The target is a type II toxin-antitoxin system RelE/ParE family toxin from Balneolaceae, possibly one domain of it.

Target sequence: MKLILFTGAAREDYQEAKKWYSEIDQHLGEHFESSIDHALRRVLENPVQFPIVSGDTRKALVRRFPFSVFYIIDEFNIVITAILHHRRNPKHQNR

Starting nanobody, numbered sequentially along the chain: DVQLQASGGGSVQAGGSLRLSCVASQNINSFLFMGWYRQVPGSQRERVALIVGDSTYYAGSVEGRFTISRDNAKNSIYLQMNNLKPEDSAVYYCRALRNSGYWGQGTQVTVSS

Predicted structure:
């Protein structure tokens, strides 16, 4: 069974987005968290179901939020490299 | 091309301690993660401990007893293994991920009851 790992950058992305939604409404922050969990579960169920968008990095859309989860498949792990708003391009991030 | 050199294995009595070291040939800040895996003959390699940025992950069987750490200046990671048990006996491998996974040579850990 593969393990979900977050890079430091991805952890910061998640925390920043969750904080932003939670400051608007705590329930909105909770819904964001649930939508991320849903996306991660789908990645674990079938890691290759989502398209490669750069190099070996794949992109999974987050339901109901304008965010995507970016990840790489490793033999033992799924490495989450970014969680970005659709108006941000990971190519222009220092990642 | 990344080379990983693992060391620090040996034989100890149950309850003892060992410290494994892994030195990388390149700057370890370039890796998405580094860590330790172990293998008992006839079994698959199993995850022991990983370090990903400032975060650590441990197998349940070693949590509380093993500590992974890094020293960026020495391009090294370490595995401090305390309160060792006979079931910790295995060949321990260092691993690093960048574009692909790299493995070090194994170092044998043997724990006598």
């Amino acid at each position: 069974m593969k393990l979900i790992l977050f890079t430091g950058a991805a952890r910061e992305d998640y925390q920043e987005a969750k904080k932003w939604y939670s400051e608007i409404d705590q329930h909105l922050g909770e819904h964001f968290e649930s939508s991320i969990d849903h996306a991660l579960r789908r990645v674990l169920e079938n890691p290759v179901q989502f398209p490669i968008v750069s190099g070996d990095t794949r992109k999974a859309l987050v339901r109901r939020f304008p965010f995507s989860v970016f990840y790489i498949i490793d033999e033992f792990n799924i490495v989450i490299t970014a969680i970005l708003h659709h108006r941000r391009n990971p190519k222009h991030q220092n990642r | 091309d990344v080379q990983l050199q693992a060391s620090g294995g040996g034989s100890v009595q149950a309850g003892g301690s060992l410290r494994l070291s892994c030195v990388a040939s390149q700057n370890i800040n370039s890796f998405l993660f580094m860590g330790w895996y172990r293998q008992v003959p006839g079994s698959q390699r199993e995850r022991v401990a990983l370090i990903v940025g400032d975060s650590t992950y441990y197998a349940g069987s070693v949590e509380g007893r093993f500590t992974i750490s890094r020293d960026n200046a020495k391009n090294s990671i370490y595995l401090q293994m305390n309160n060792l048990k006979p079931e910790d006996s295995a060949v321990y491998y260092c691993r690093a991920l960048r574009n692909s996974g790299y493995w070090g040579q194994g170092t044998q850990v043997t724990v006598s009851s």

All structures and binding effects described here are inferred by computation, not observed in experiments.

## Variant 1

Can you tell me whether p.Ser55Ala with p.Asn99Leu improves or worsens binding to the target?

Result: The pair is predicted to worsen it greatly. In the starting nanobody, Ser55 in CDR2 grazes target Arg11, and Asn99 in CDR3 grazes target Asp56. The variant cannot be placed reliably on the target. Both mutations remove polar groups near charged residues, but such faint contacts hardly explain so large a loss. The starting design remains the parent.

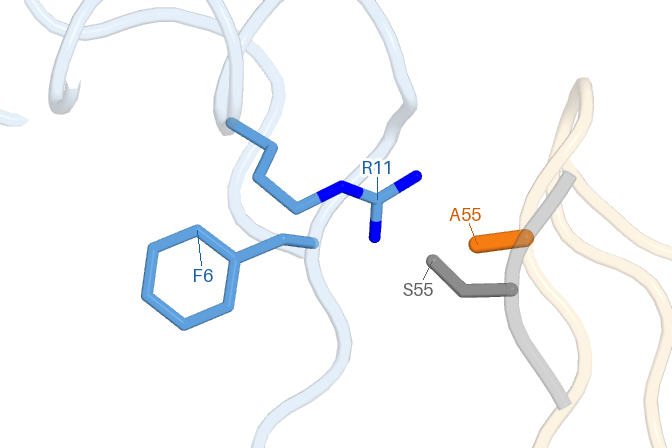
Binder mutation p.Ser55Ala near target Phe6 and Arg11, with the old side chain gray, the new one orange and target residues blue. Throughout, dashed lines are the polar contacts of just the one model drawn; a bond that most other predictions lack is treated as absent in the text.

## Variant 2

Would you expect p.Ser55Asp with p.Leu97Met to destabilise the binder–target complex?

Result: No, the model suggests a stabilised complex. Asp55 turns a glancing contact into a salt bridge with Arg11 on the target's helix. Met97 in CDR3 rests against target Asp74 as leucine did, while binder Phe33 loses contact with target Asn77. The charge pair is a plausible cause, though the mutations are not separated. This variant becomes the parent.

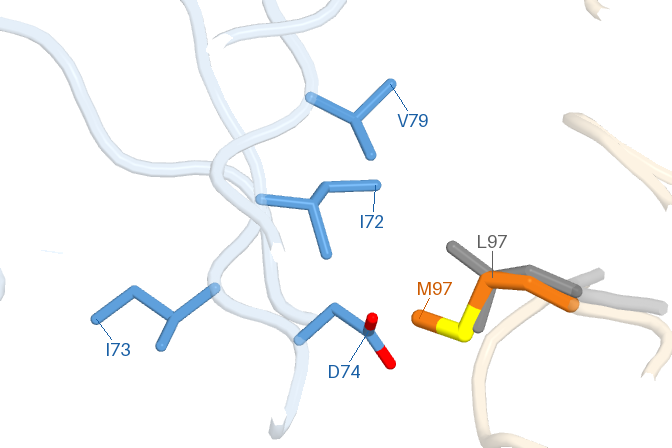
Binder mutation p.Leu97Met beside target Ile72, Ile73, Asp74 and Val79.

## Variant 3

Is binding diminished in the variant carrying p.Asp54Gly and p.Tyr57Phe?

Result: Yes, predicted binding is diminished. Both sit in CDR2, where position 54 makes no lasting target contact either way. Tyr57 lies against Leu5 on a target strand, whereas Phe57 has no steady partner. The hydroxyl may help position the ring, or glycine may loosen the loop. The parent is kept.

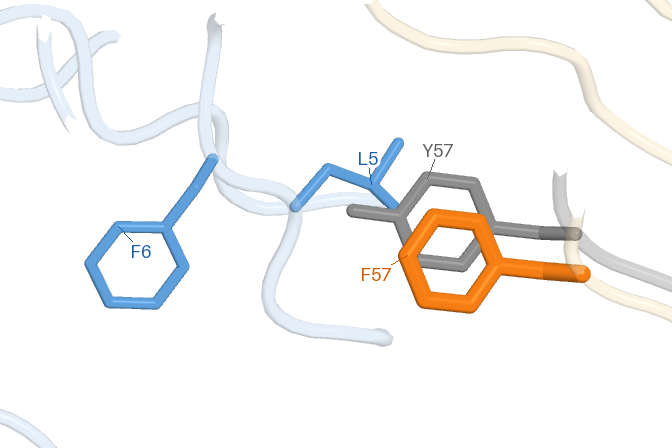
Binder mutation p.Tyr57Phe near target Leu5 and Phe6.

## Variant 4

Does p.Arg95Lys with p.Asn99Arg improve or worsen binding?

Result: Neither; the prediction looks neutral. In CDR3, Lys95 keeps arginine's salt bridge to target Asp74 but gives up its packing against target Phe76. Arg99 only brushes target Asp56 and Ile72. Retaining the positive charge at 95 may be what matters most. Neither mutation is carried forward.

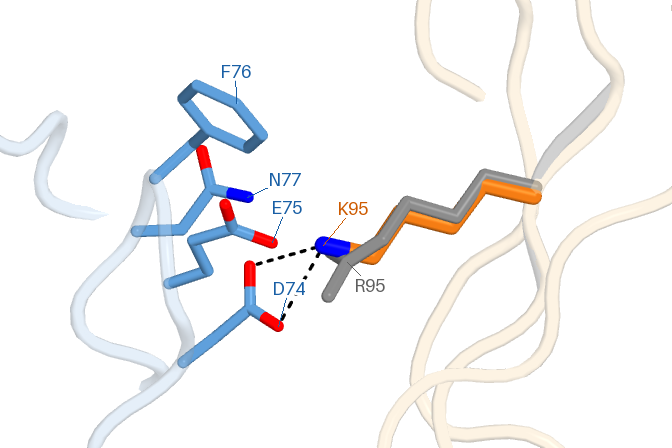
Binder mutation p.Arg95Lys beside target Asp74, Glu75, Phe76 and Asn77.

## Variant 5

Would you expect p.Phe33Met with p.Asp55Leu to destabilise the complex?

Result: Yes, it is predicted to be destabilised. Phe33 in CDR1 presses on target Leu5, Asp74 and Val79, while flexible Met33 only skims Leu5, Asp74 and Asn77. Leu55 trades the salt bridge for packing on target Gly8 and Arg11, and binder Leu50 leaves target Leu5. New contacts from binder Val52, Tyr57 and Arg95 to target Thr7, Phe6 and Glu75, respectively, apparently do not compensate. The parent stays.

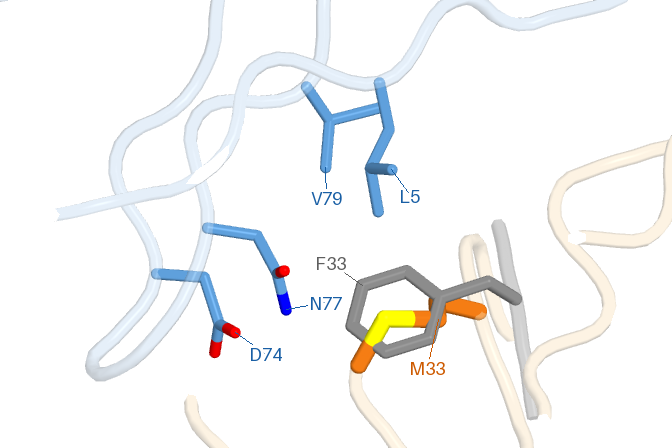
Binder mutation p.Phe33Met among target Leu5, Asp74, Asn77 and Val79.

## Variant 6

Is binding diminished by p.Val52Asp with p.Asp55Tyr?

Result: Yes, the computed loss is large. The parent's Val52 in CDR2 sits against target Leu5, and its Asp55 pairs with target Arg11. No dependable binding arrangement emerges for the variant. A charge beside leucine is probably costly, and tyrosine cannot form the salt bridge. Both mutations are discarded.

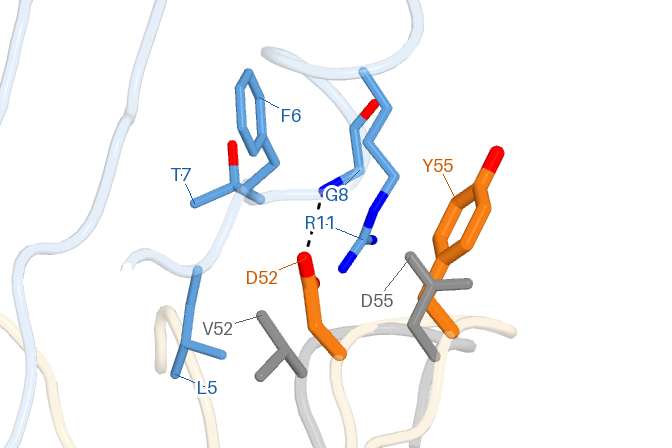
Binder mutations p.Val52Asp and p.Asp55Tyr near target Leu5, Phe6, Thr7, Gly8 and Arg11.

## Variant 7

Can you tell me whether p.Phe33Leu with p.Asn99Asp improves or worsens binding?

Result: It worsens modelled binding. Leu33 rests on target Asn77, giving up the ring's contacts with Leu5, Asp74 and Val79. Binder Leu50 also leaves target Leu5, although binder Met97 gains target Ile72. Asp99 remains marginal beside target Asp56, so the lost aromatic packing seems the likelier cause. The parent is unchanged.

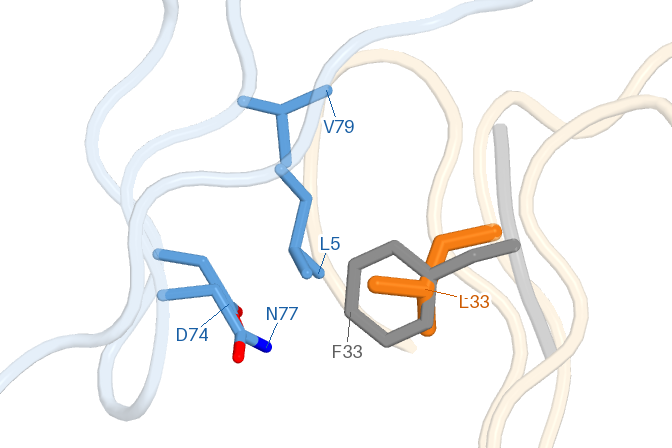
Binder mutation p.Phe33Leu among target Leu5, Asp74, Asn77 and Val79.

## Variant 8

Would p.Gly53Ser with p.Asp55Ser destabilise the complex?

Result: No, predicted stability stays about the same. Gly53 in CDR2 has no regular partner, but Ser53 hydrogen-bonds to the backbone of target Gly8. Ser55 replaces the salt bridge to target Arg11 with a hydrogen bond. A gain at one position may offset a loss at the other. The parent is retained.

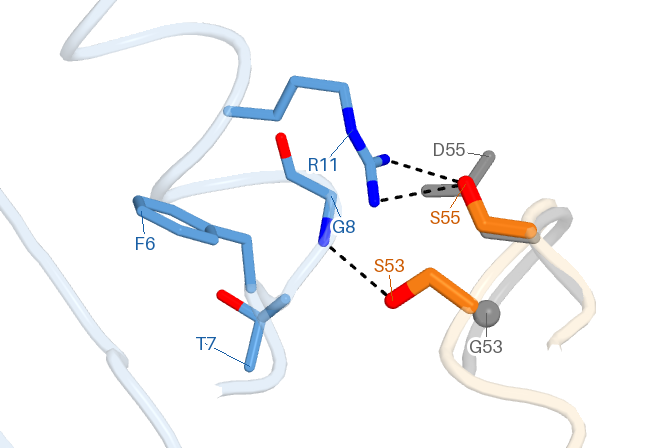
Binder mutations p.Asp55Ser and p.Gly53Ser near target Phe6, Thr7, Gly8 and Arg11.

## Variant 9

Is binding diminished in the variant with p.Phe33Trp and p.Asp55Asn?

Result: Yes, sharply so in the prediction. The model finds no convincing placement on the target. Tryptophan may be too bulky for phenylalanine's place among target Leu5, Asp74 and Val79, and Asn55 lacks the charge that pairs with target Arg11. Neither mutation is kept.

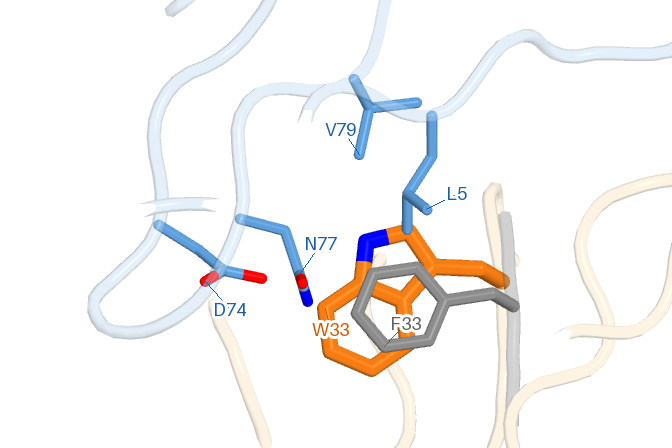
Binder mutation p.Phe33Trp near target Leu5, Asp74, Asn77 and Val79.

## Variant 10

Does p.Leu32Val with p.Asn99Ser improve or worsen binding?

Result: It is expected to worsen it. Leu32 in CDR1 lightly touches target Ile72 and Val79, whereas Val32 settles against Val79 alone. Ser99 grazes target Asp56 just as asparagine does. These contacts do not explain the decline. The parent stands.

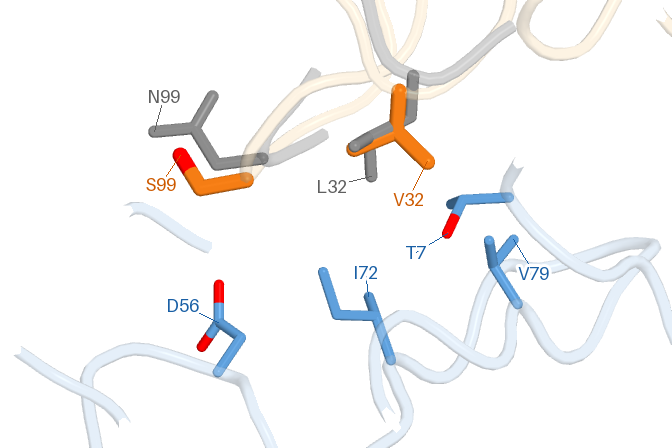
Binder mutations p.Leu32Val and p.Asn99Ser near target Thr7, Asp56, Ile72 and Val79.

## Variant 11

Would you expect p.Leu32Ser with p.Leu50Phe to destabilise the complex?

Result: Yes, severe destabilisation is predicted. The variant's position on the target is left uncertain. Ser32 puts a small polar group where leucine borders target Ile72 and Val79. In CDR2, Phe50 may crowd the spot where Leu50 meets target Leu5. Either could be responsible, and both are dropped.

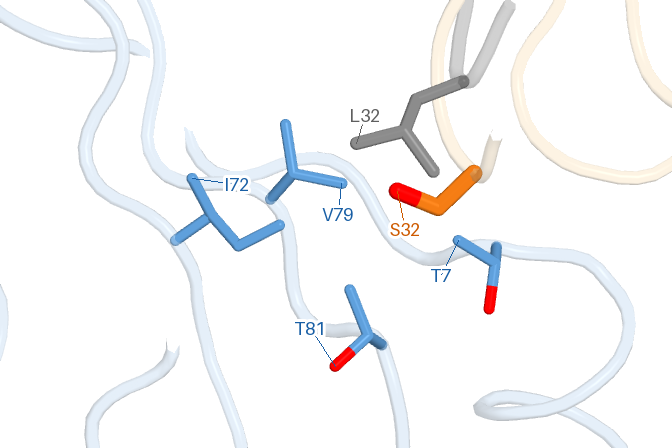
Binder mutation p.Leu32Ser near target Thr7, Ile72, Val79 and Thr81.

## Variant 12

Is binding diminished in the variant with p.Gly53Asp and p.Asn99Asp?

Result: No; predicted binding is enhanced. Unlike glycine, Asp53 hydrogen-bonds to the backbone of target Gly8, and binder Tyr57 gains a hydrogen bond to the backbone of target Phe6. A carboxylate suits the exposed backbone amides typical of the start of a helix. Asp99 still only brushes target Asp56, so position 53 is the more plausible contributor. This variant becomes the parent.

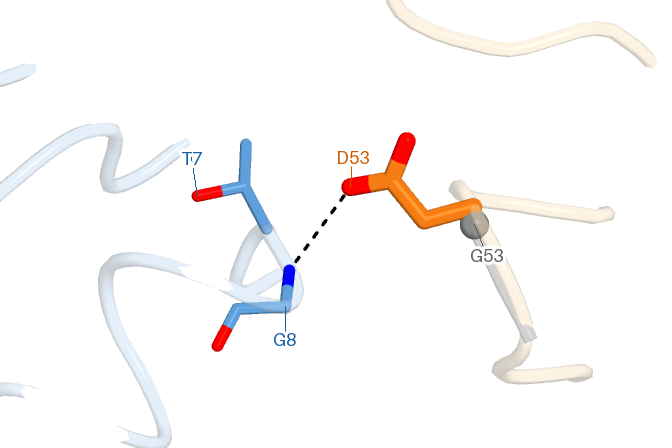
Binder mutation p.Gly53Asp beside target Thr7 and Gly8.

## Variant 13

Can you tell me whether p.Val52Gly with p.Tyr57Phe improves or worsens binding?

Result: The model says it worsens it. Gly52 loses valine's contact with target Leu5. Phe57 moves from target Leu5 to Leu3 and, lacking a hydroxyl, forfeits hydrogen bonds to the target's Phe6 backbone and Arg11. Binder Phe33 and Asp53 also let go of target Asp74 and Gly8, though binder Met97 gains target Val79. CDR2 appears less well anchored, and the parent stays.

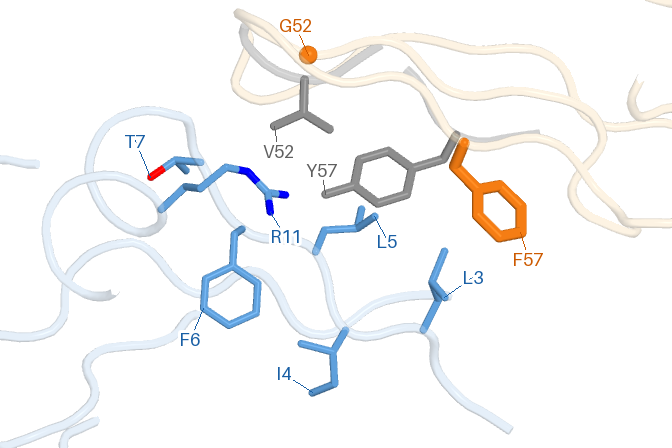
Binder mutations p.Tyr57Phe and p.Val52Gly along target Leu3 to Thr7 and Arg11.

## Variant 14

Would p.Phe33Arg with p.Arg95Asn destabilise the complex?

Result: Yes, the computed complex is much less stable. Arg33 keeps contact with target Leu5 and forms a salt bridge to Asp74, but loses Val79. Asn95 gives up both arginine's salt bridge to target Asp74 and its packing on Phe76. Supplying the charge from position 33 does not seem to replace the original ring and arginine. The parent is kept.

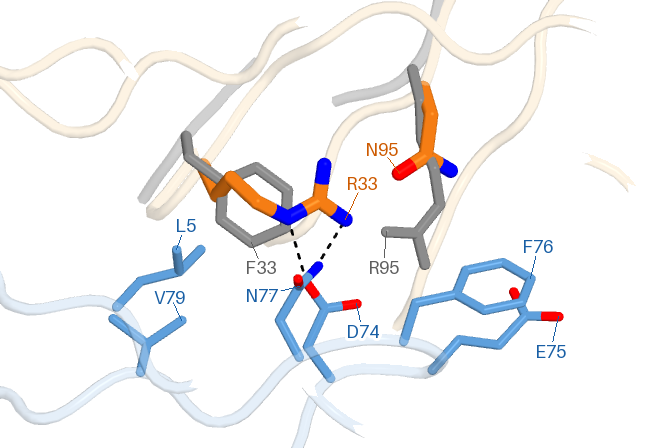
Binder mutations p.Phe33Arg and p.Arg95Asn among target Leu5, Asp74 to Asn77, and Val79.

## Variant 15

Is binding diminished by p.Val52Ala with p.Met97Leu?

Result: Yes, it is predicted to fall steeply. Ala52 no longer reaches target Leu5, and binder Tyr57 loses its hold on target Leu5, Phe6 and Arg11. Leu97 lies against target Asp74 as methionine does. The contacts suggest that Val52 supports the neighbouring tyrosine, though a cost at 97 cannot be excluded. Neither mutation is adopted.

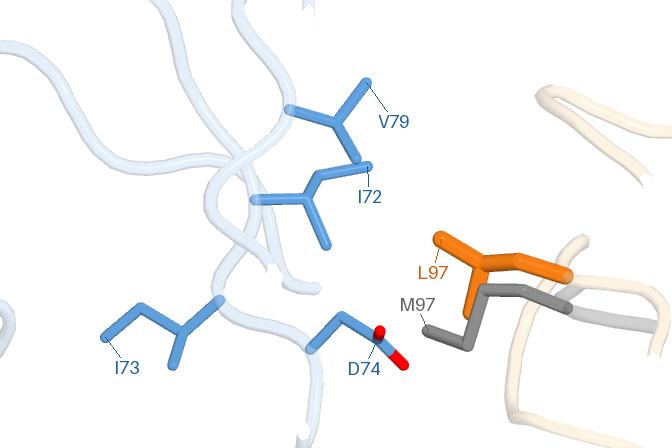
Binder mutation p.Met97Leu beside target Ile72, Ile73, Asp74 and Val79.

## Variant 16

Does p.Met97Phe with p.Asp99Lys improve or worsen binding?

Result: It improves predicted binding. Phe97 keeps methionine's contact with target Asp74 and extends onto Ile72, a hydrophobic strand residue well suited to a ring. Lys99 removes a like charge near target Asp56, but their contact remains faint. Either may help, despite binder Tyr57 losing its hydrogen bond to target Arg11. This variant becomes the parent.

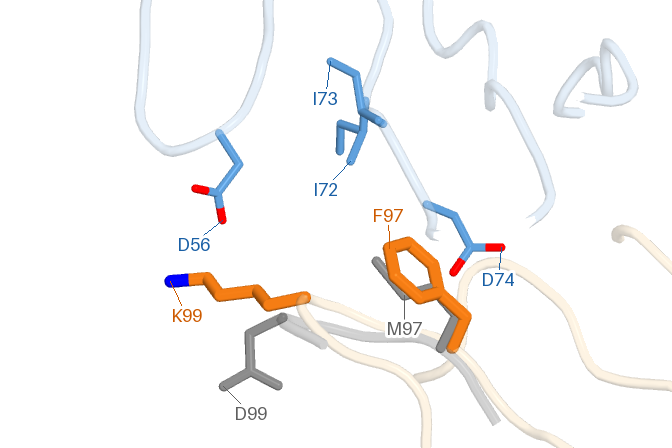
Binder mutations p.Met97Phe and p.Asp99Lys near target Asp56, Ile72, Ile73 and Asp74.

## Variant 17

Would you expect p.Asp55Asn with p.Arg95Phe to destabilise the complex?

Result: Yes, the model indicates strong destabilisation. Asn55 lies against target Arg11 and hydrogen-bonds to it and to the Phe6 backbone, but the salt bridge is gone. Phe95 only skims target Asp74, losing the other salt bridge and the Phe76 contact. Binder Phe33 also leaves target Asp74, while binder Leu32 gains target Val79. Removing both charge pairs probably outweighs the gains. The parent remains.

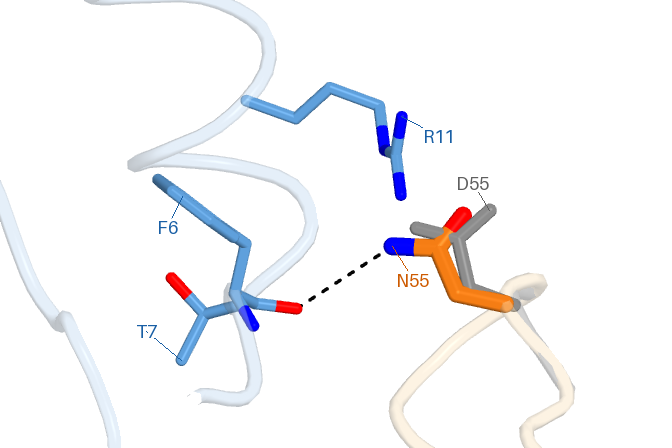
Binder mutation p.Asp55Asn beside target Phe6, Thr7 and Arg11.

## Variant 18

Is binding diminished when p.Asp54Gly and p.Tyr57Phe are made in the current parent?

Result: Yes, predicted binding is diminished, as in variant 3. Position 54 again has no steady target contact. Phe57 keeps target Leu3 but loses tyrosine's packing on Leu5 and its hydrogen bond to the Phe6 backbone. This points to the hydroxyl, although p.Tyr57Phe is never tested alone. The parent is retained.

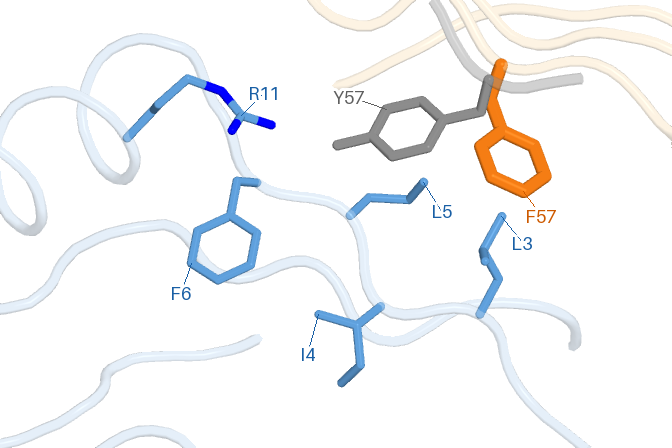
Binder mutation p.Tyr57Phe near target Leu3, Ile4, Leu5, Phe6 and Arg11.

## What does this target want from a binder?

The best design is variant 16, which differs from the start by p.Gly53Asp, p.Ser55Asp, p.Leu97Phe and p.Asn99Lys. It is predicted to bind far better than the starting nanobody, with moderate confidence in the modelled interface.

Its sequence is: DVQLQASGGGSVQAGGSLRLSCVASQNINSFLFMGWYRQVPGSQRERVALIVDDDTYYAGSVEGRFTISRDNAKNSIYLQMNNLKPEDSAVYYCRAFRKSGYWGQGTQVTVSS

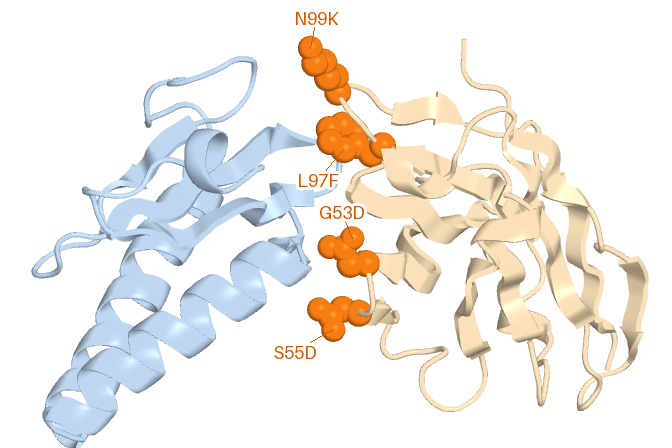
The whole final complex, with the target pale blue, the binder pale orange and side chains that differ from the start as orange spheres.

The predictions favor a snug hydrophobic cluster around target Leu5, built from binder Phe33, Leu50, Val52 and Tyr57, with the tyrosine hydroxyl reaching the target's Phe6 backbone. At the target's helix they favor small polar side chains, notably binder Asp53 against the Gly8 backbone and Asp55 opposite Arg11.

Target Asp74 is best met by a positive charge at binder position 95, either arginine or possibly lysine, with binder Phe97 covering target Ile72 and Asp74. Binder framework residues Tyr37, Arg47 and Trp103 engage the target's Phe76–Asn77 loop, but are never varied. Binder position 99 stays peripheral and appears to accept either charge.

The predictions disfavor variants that replace binder Phe33 or Leu32, enlarge Leu50, shrink or charge Val52, remove the Tyr57 hydroxyl, put a nonpolar or bulky residue at 55, or neutralise position 95. Because the mutations come in pairs, each single-position preference remains an inference.